Nanobody variants against a YraN family protein from a Bacteroidota bacterium

Target sequence: MGPYGEALAAAYLRTQGYRLLFQNWRSGPHEIDLIAWHQGELAFIEVRTVSAHAPSPPETSIGPSKQAALHRAIQHFLQENPAYSALPARIDIVAIRLTHPPEVVLLPDAFR

Starting nanobody, numbered sequentially along the chain: EVQLVESGGGLVQAGGSLRLSCVASGITDDDAILAWYRQPPGNERDWVATIEVDYTSYADSVKGRFTVSRDNAKNTLYLQMNSLEPEDTATYYCWDIEREIWGQGTLVTVSS

Predicted starting complex, target first:
């Protein structure tokens, strides 16, 4: 996912009342696109982009391998940042279809 | 410069009450997300309570005994602690989630 897609997601999430805490968090093999605070929960956000030629609305599903990788990254984040580990948390998906203007779909609490 | 300064700690007998304060200098937003944590002697820092504009949340171990509140005119976060028990003995810290800033802490000792 390129920096353009992440910047679009960040801007959209701010309009939705998300307060961004980390962008492009990385530690070893682990990556998390965005980490934010929203409505009393810590939101770990995966950003997906698809071309303008893809069907509308953009698909928000994430395969089991990516889900597992994200869960491992979140566990690692919480181990490195223990102040966050007791906070209620969820996973959100932002799917972006790269039209002009972009079509954005936010799926809160997409999976556990 | 943003600073968090805790006060109000001291020695109190079990069953007693204590009110802690955290002055958040340099934070002008009414919507800052602030939290109380505590570190018992020889242990890790544990989450106690979080306050945001629209809601509060509490760790199970303090629910019903502790109340967090905020006075935005004074830029001050409060923790009212009732029915104190010896296991509440800890250094209490306030924390700004977005700025990742801690106070220096205030010691609470609950004697049996």

All structures here are computer models, and the binding outcomes are predictions drawn from them, not measurements.

1. The first variant has leucine in place of the binder's Ile33, glycine in place of Tyr55 and arginine in place of Glu98. On the target, Ile33 rests against Arg19 and Trp37, Tyr55 covers Gln39 and Gly40, and Glu98 touches Leu21 and forms a salt bridge with Arg19. This binder is predicted to bind far more weakly than the starting design, which stays. No reliable complex emerges. Charge repulsion from Arg19 is plausible, but any of the substitutions could contribute.

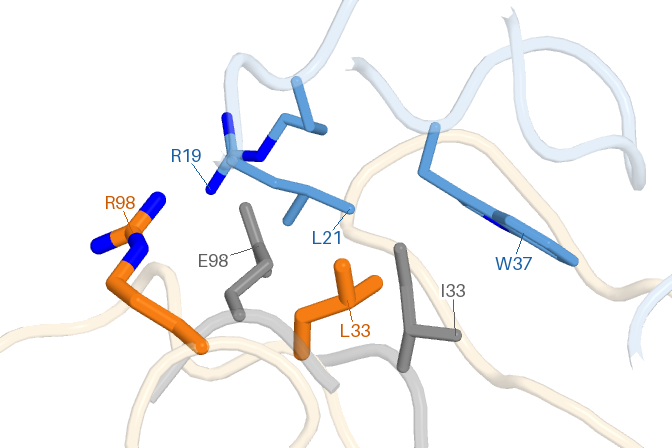
Arginine at binder position 98 and leucine at 33 near target Arg19, Leu21 and Trp37, with old side chains gray, new ones orange and target residues blue. Here and below, any dashes link polar atoms that lie close in one sampled model; the discussion ignores those that don't recur across predictions.

2. Next comes glycine in place of Asp31, a CDR1 residue with a backbone hydrogen bond to the target's Arg19. My read on the prediction: probably no real difference in affinity, so Asp31 stays. Glycine makes the same backbone bond, which suggests the side chain adds little here.

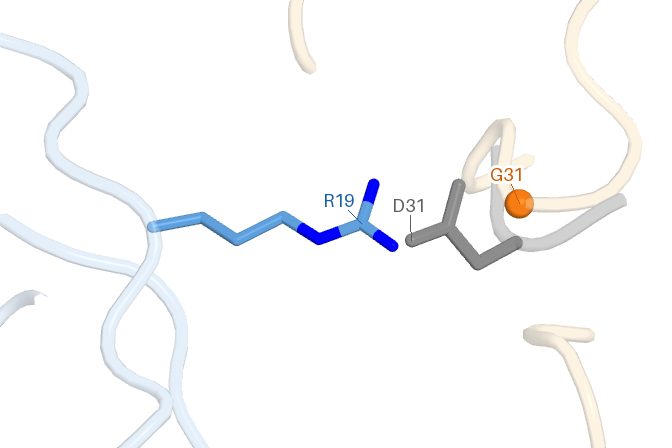
Glycine in place of Asp31, beside target Arg19.

3. This variant puts lysine in place of Ile33, which lies against the target's Arg19 and Trp37. The computed verdict is strongly destabilizing for binding, and Ile33 is retained. The model finds no convincing placement. Lysine probably fails by bringing a long, positively charged chain next to an arginine, where a compact hydrocarbon sat against the indole ring.

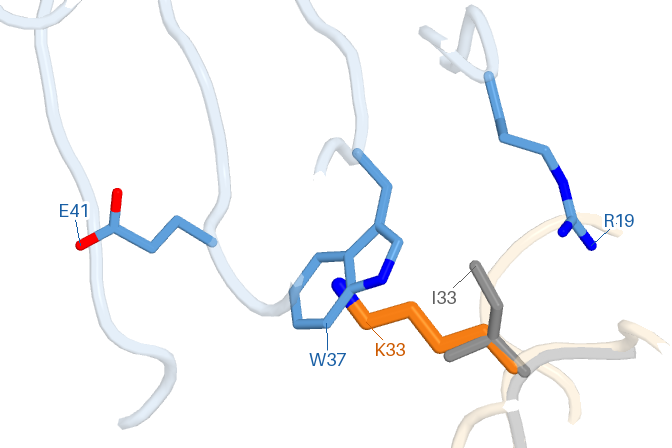
Lysine at 33, overlaid on the earlier design's pose, with target Arg19, Trp37 and Glu41.

4. Here methionine goes in place of Ala32, glutamine in place of Thr50 and phenylalanine in place of Tyr55. Ala32 only grazes the target's Arg19, Thr50 brushes Trp37 and Leu87, and Tyr55 meets Gln39 and Gly40. The binder is predicted to be much looser than the starting design and is set aside. Its docking is too uncertain to interpret, though the larger residues at 32 and 50 may lack room.

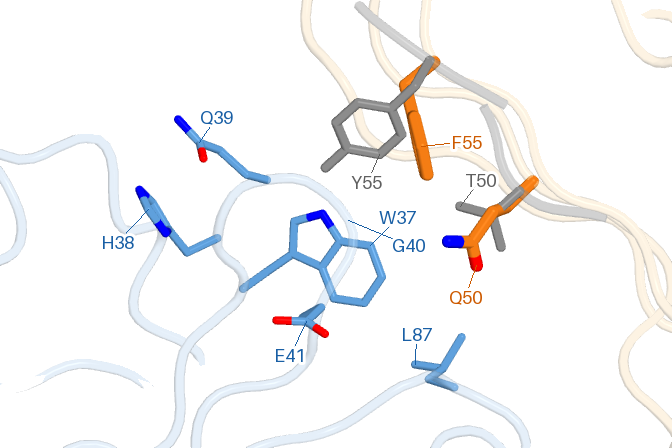
Phenylalanine at 55 and glutamine at 50, with target Trp37, Gln39, Gly40 and Leu87.

5. Now take tryptophan in place of Asp31, aspartate in place of Ile33 and leucine in place of Ile97. The first two old residues contact the target's Arg19, both isoleucines touch Trp37, and Ile97 also reaches Tyr84. For predicted binding, the combination is highly detrimental, so the starting design remains. There is no dependable structure to inspect. I suspect the charge at 33 beside Trp37, but nothing isolates it.

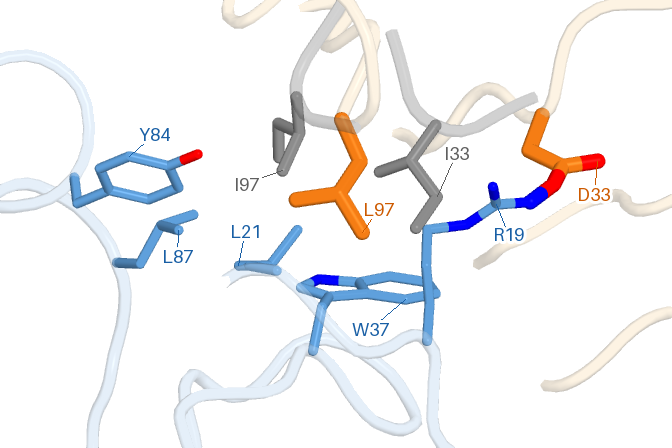
Leucine at 97 and aspartate at 33, with target Arg19, Trp37 and Tyr84.

6. This variant has isoleucine in place of Tyr55, the CDR2 residue lying over the target's Gln39 and Gly40. It is a keeper, predicted to bind better, and becomes the best design so far. Ile55 touches only Gln39, while the binder's Glu52 gains a salt bridge to Arg19. The smaller side chain may let CDR2 settle into a position that favors this charge pair.

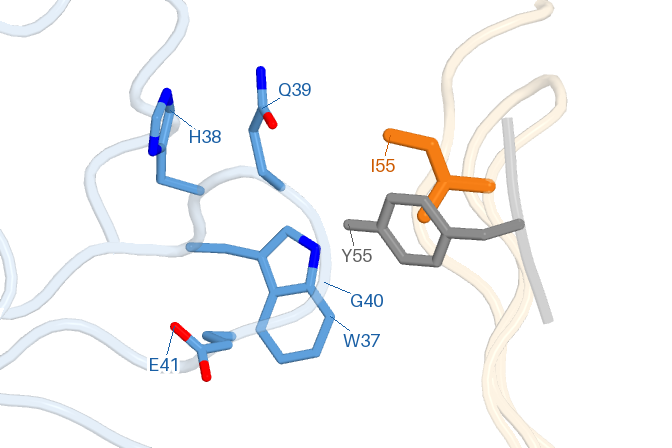
Isoleucine in place of Tyr55, alongside target residues Trp37 through Glu41.

7. Building on Ile55, threonine goes in place of Asp31, tyrosine in place of Trp95 and leucine in place of Ile97. In this background Asp31 has a salt bridge and a backbone bond to the target's Arg19, Trp95 contacts Ala83 and Tyr84, and Ile97 contacts Leu21 and Trp37. Predicted binding is about as strong as in the best design so far, which stays. Tyr95 and the Leu97 backbone now hydrogen bond to Tyr84, but the binder's Glu100 loses its bond there and the salt bridge from 31 disappears. The gains and losses may cancel.

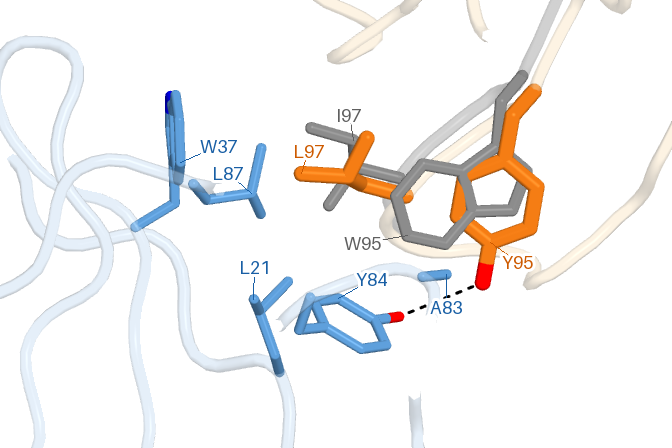
Leucine at 97 and tyrosine at 95, with target Leu21, Trp37, Ala83 and Tyr84.

8. Threonine in place of Asp31 and leucine in place of Ile97 return, now with threonine in place of Ser57. Asp31 and Ile97 start with the same contacts as before, and Ser57 hardly reaches the target's Gly40. The prediction is probably a gain in affinity, and all three carry forward. Thr31 keeps the backbone bond to Arg19, Leu97 still meets Leu21 and Trp37, and Thr57 sits firmly against Gly40. Its extra methyl group may improve the fit, although it is not tested alone.

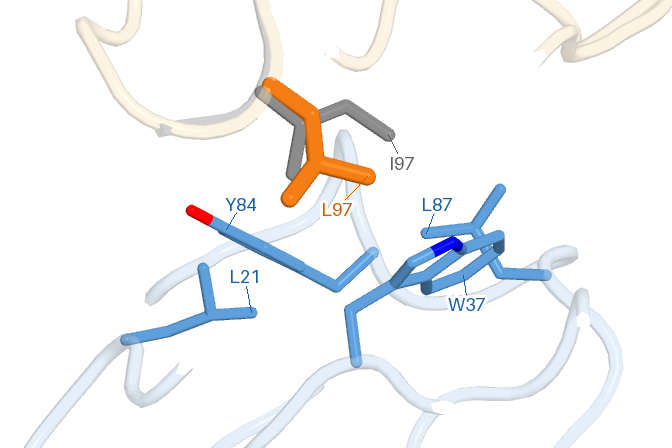
Leucine in place of Ile97, among target Leu21, Trp37, Tyr84 and Leu87.

9. The substitutions are arginine in place of Val53, tyrosine in place of Trp95 and glutamine in place of Glu98. Val53 has no consistent target contact, Trp95 lies against the target's Ala83 and Tyr84, and Glu98 forms a salt bridge with Arg19. The computed verdict is stabilizing for binding, making this the best design so far. Gln98 hydrogen bonds to Arg19 and the Leu20 backbone and touches Leu21, while Arg53 has no lasting partner. Tyr95 and the Leu97 backbone bond to Tyr84, as the binder's Glu100 leaves it for Phe22. The new hydrogen bonds may outweigh what is lost, but the credit belongs to the set.

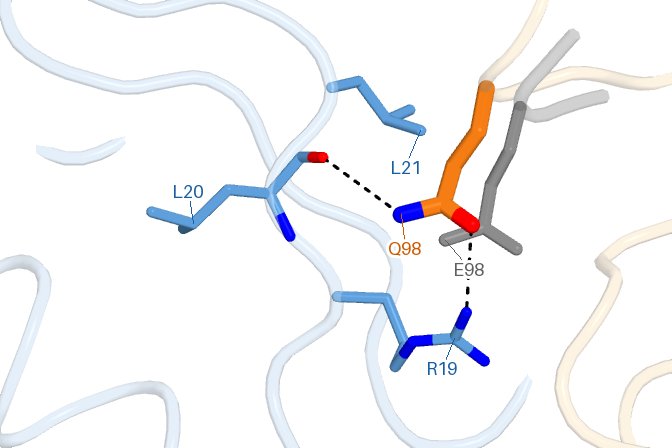
Glutamine in place of Glu98, next to target Arg19, Leu20 and Leu21.

10. Next are phenylalanine in place of Thr50, methionine in place of Leu97 and isoleucine in place of Glu100. Thr50 now touches the target's Trp37, Leu97 contacts Trp37 and Tyr84, and Glu100 rests on Phe22. The modeled binder is likely far looser than the best design so far and goes no further. With no trustworthy binding geometry, this variant cannot show which substitution is responsible.

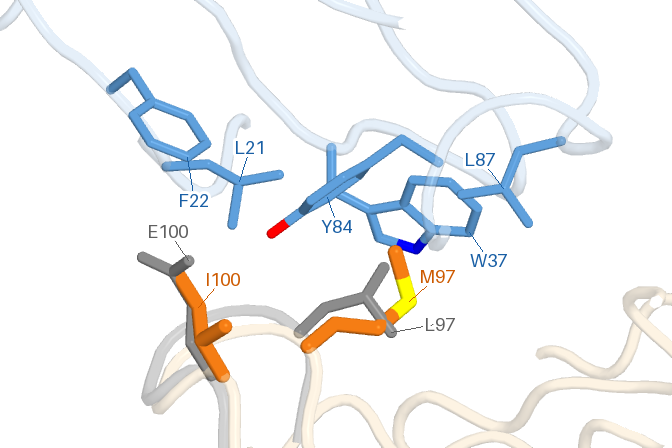
Methionine at 97 and isoleucine at 100, with target Leu21, Phe22, Trp37 and Tyr84.

11. Phenylalanine in place of Thr50 is now tried alone, at the position facing the target's Trp37. As far as predicted binding goes, it is severely detrimental, and Thr50 stays. Again the complex cannot be placed with confidence. This substitution could by itself account for the previous result, probably because the space beside Trp37 is too tight for a ring.

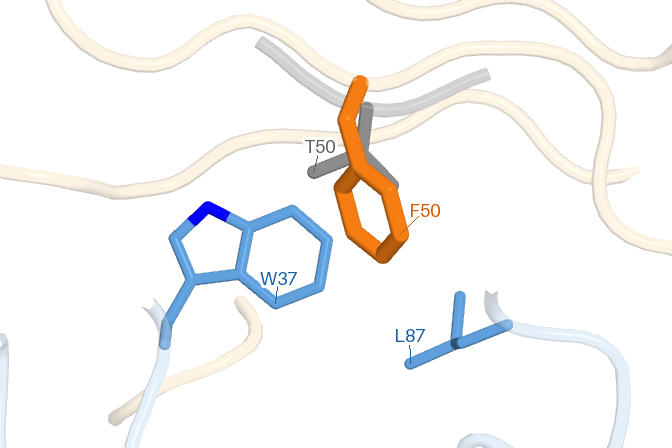
Phenylalanine in place of Thr50, near target Trp37 and Leu87.

12. This variant has valine in place of Ile33, serine in place of Glu52 and serine in place of Tyr95. Ile33 and Glu52 both contact the target's Arg19 and Trp37, with Glu52 supplying a salt bridge, and Tyr95 engages Ala83 and Tyr84. It is one to drop, predicted to bind far worse. The nanobody docks differently: Val33 meets Trp37 and Leu87, Ser52 only skims Gly40 and Leu87, and Ser95 has no stable contact. Losing the charge pair and the aromatic ring together likely unmoors the original arrangement.

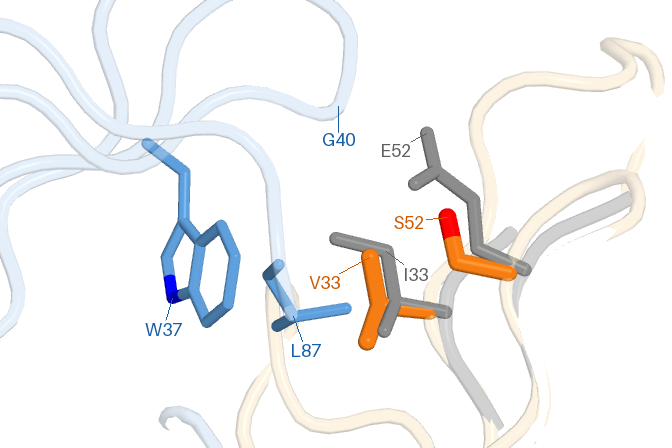
Valine at 33 and serine at 52, with the old binder overlaid on the new pose, near target Trp37, Gly40 and Leu87.

13. Here we have valine in place of Thr31, leucine in place of Ile55 and leucine in place of Gln98. Thr31 and Gln98 hydrogen bond to the target's Arg19, Gln98 also bonds to the Leu20 backbone, and Ile55 touches Gln39. Predicted binding is much weaker than in the best design so far, which is kept. Leu55 still meets Gln39, Val31 retains its backbone bond, and the binder's Glu52 gains a bond to Trp37. Leu98 lies against Arg19 and Leu21 without hydrogen bonding. Surrounding the charged arginine with hydrocarbon at 31 and 98 may be the cost.

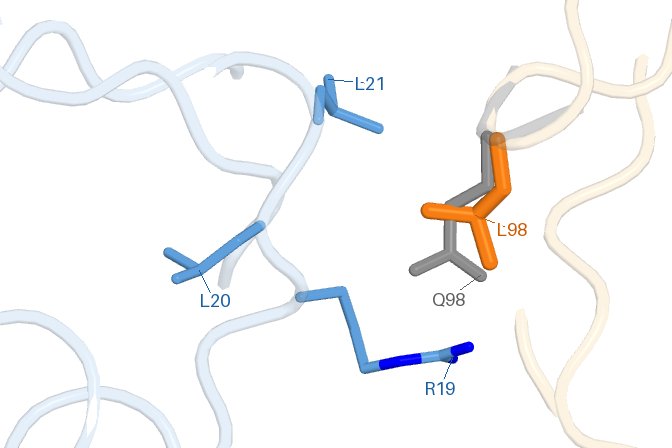
Leucine in place of Gln98, beside target Arg19, Leu20 and Leu21.

14. This time serine goes in place of Ala32, and tryptophan in place of both Tyr95 and Leu97. Ala32 is at the fringe of the target's Arg19, Tyr95 and Leu97 both hydrogen bond to Tyr84, and Leu97 also touches Trp37. My read on the prediction: probably a large loss in affinity, so nothing is adopted. No credible complex results. Earlier designs accommodate Trp95, which makes the bulk at 97, or two neighboring indoles, the likelier problem.

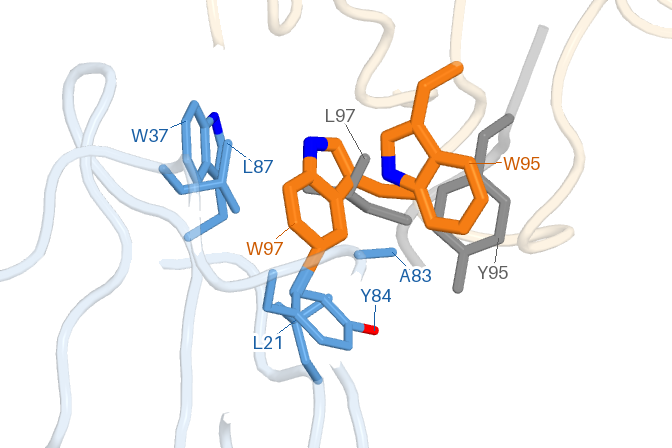
Tryptophans at 95 and 97, with target Leu21, Trp37, Ala83 and Tyr84.

15. Three CDR2 positions change: tryptophan in place of Thr50, phenylalanine in place of Glu52 and tyrosine in place of Thr57. Thr50 and Glu52 touch the target's Trp37, Glu52 pairs with Arg19, and Thr57 now rests on Pro88. The computed verdict is heavily destabilizing for binding, and the variant is discarded. Its placement is unresolved, but crowding at 50 would match the phenylalanine result, and Phe52 cannot make the salt bridge.

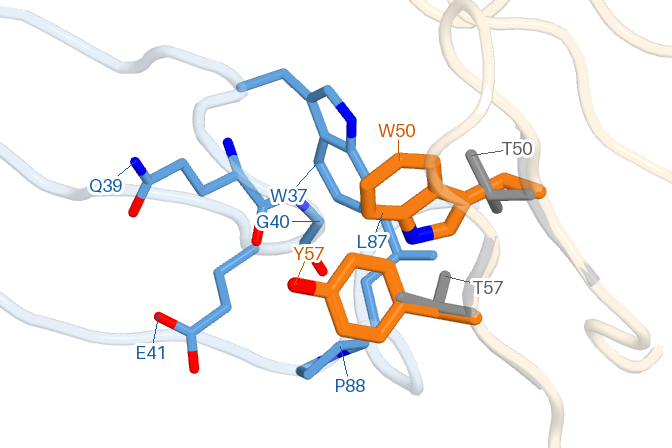
Tyrosine at 57 and tryptophan at 50, overlaid on the earlier pose, with target Trp37, Gly40, Leu87 and Pro88.

16. Tyrosine goes in place of both Ile33 and Leu97, with isoleucine in place of Tyr95. Ile33 contacts the target's Arg19 and Trp37, Leu97 contacts Trp37 and Tyr84, and Tyr95 contacts Ala83 and Tyr84. The binder is predicted to be far looser than the best design so far, which stands. The model offers no firm arrangement. Two added rings may overcrowd Trp37, and Ile95 lacks the hydroxyl that bonds to Tyr84.

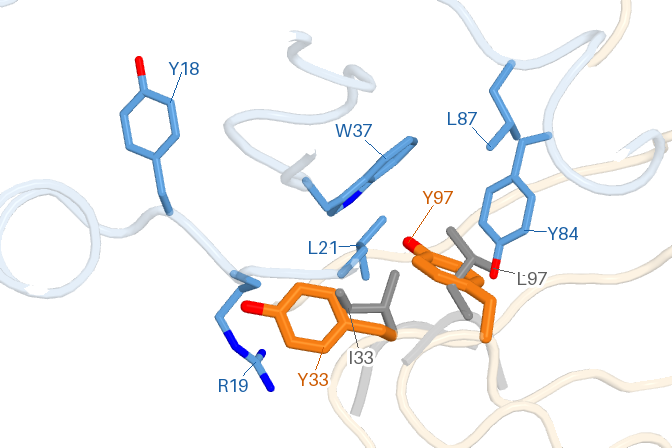
Tyrosines at 97 and 33, overlaid on the earlier pose, with target Arg19, Leu21, Trp37 and Tyr84.

17. This variant has valine in place of Ile33, leucine in place of Ile55 and valine in place of Thr57. The old residues touch the target's Arg19 and Trp37, Gln39, and Pro88, respectively. For predicted binding the set is beneficial, and it is kept. Val33 and Leu55 preserve their predecessors' contacts, while Val57 meets Trp37 and Gly40. The binder's Leu97 shifts from Trp37 to Leu21, Thr31 leans on Arg19, and Gln98 loses its hydrogen bonds, so those are evidently dispensable here. A snugger nonpolar fit around Trp37 may explain the gain. It also suggests that Val33 and Leu55 were not the main trouble in variants 12 and 13.

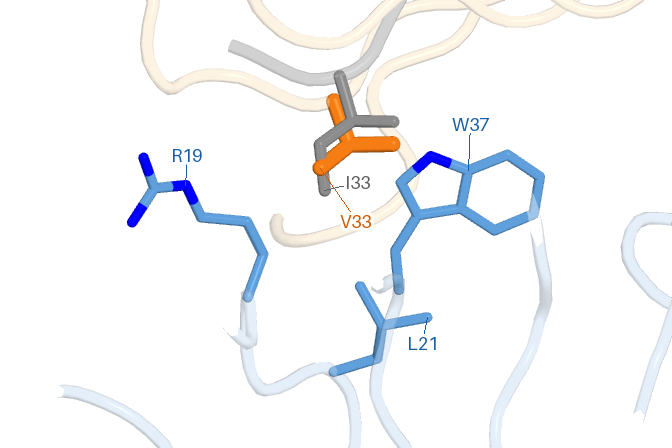
Valine in place of Ile33, with target Arg19, Leu21 and Trp37.

Variant 17 is the best design overall, with a confidently modeled interface and predicted binding far better than at the start. It carries Thr31, Val33, Arg53, Leu55, Val57, Tyr95, Leu97 and Gln98.

Final sequence: EVQLVESGGGLVQAGGSLRLSCVASGITDDTAVLAWYRQPPGNERDWVATIERDLTVYADSVKGRFTVSRDNAKNTLYLQMNSLEPEDTATYYCYDLQREIWGQGTLVTVSS

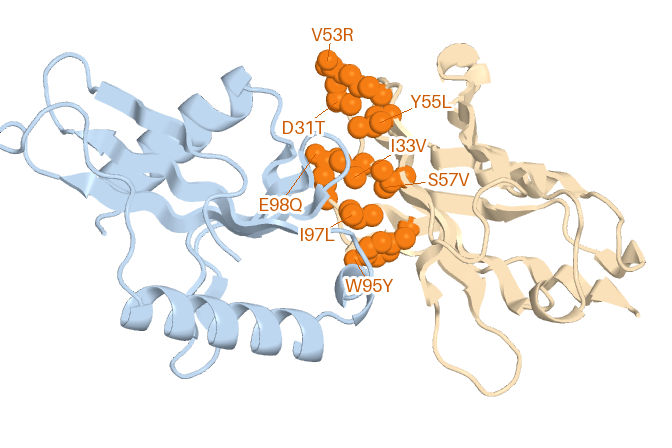
The whole final complex, with the target pale blue, the binder pale orange and the side chains that differ from the start as orange spheres.

The predictions favor compact side chains around the target's Trp37: valine or isoleucine at binder position 33, threonine at 50, and valine or threonine at 57. At 55 they favor a branched aliphatic residue against Gln39, and at 97 leucine or isoleucine near Leu21 and Tyr84.

The target's Arg19 appears to want polar company, with a salt bridge from Glu52, a backbone bond from position 31 and glutamine or glutamate at 98. The binder's Arg53 puts a like charge nearby and has no demonstrated benefit of its own. The target's Ala83 and Tyr84 suit an aromatic residue at 95, where tyrosine adds a hydrogen bond. The unchanged framework completes the interface, with Tyr37 and Trp102 on the target's Ala83, and Trp47 on Ala86, Leu87 and Pro88.

The clearest things to avoid are lysine at 33 and phenylalanine at 50, each predicted to be very damaging alone. On weaker evidence from combined substitutions, the predictions also disfavor rings at 33 or 97, giving up Glu52 or the ring at 95, and making both 31 and 98 nonpolar.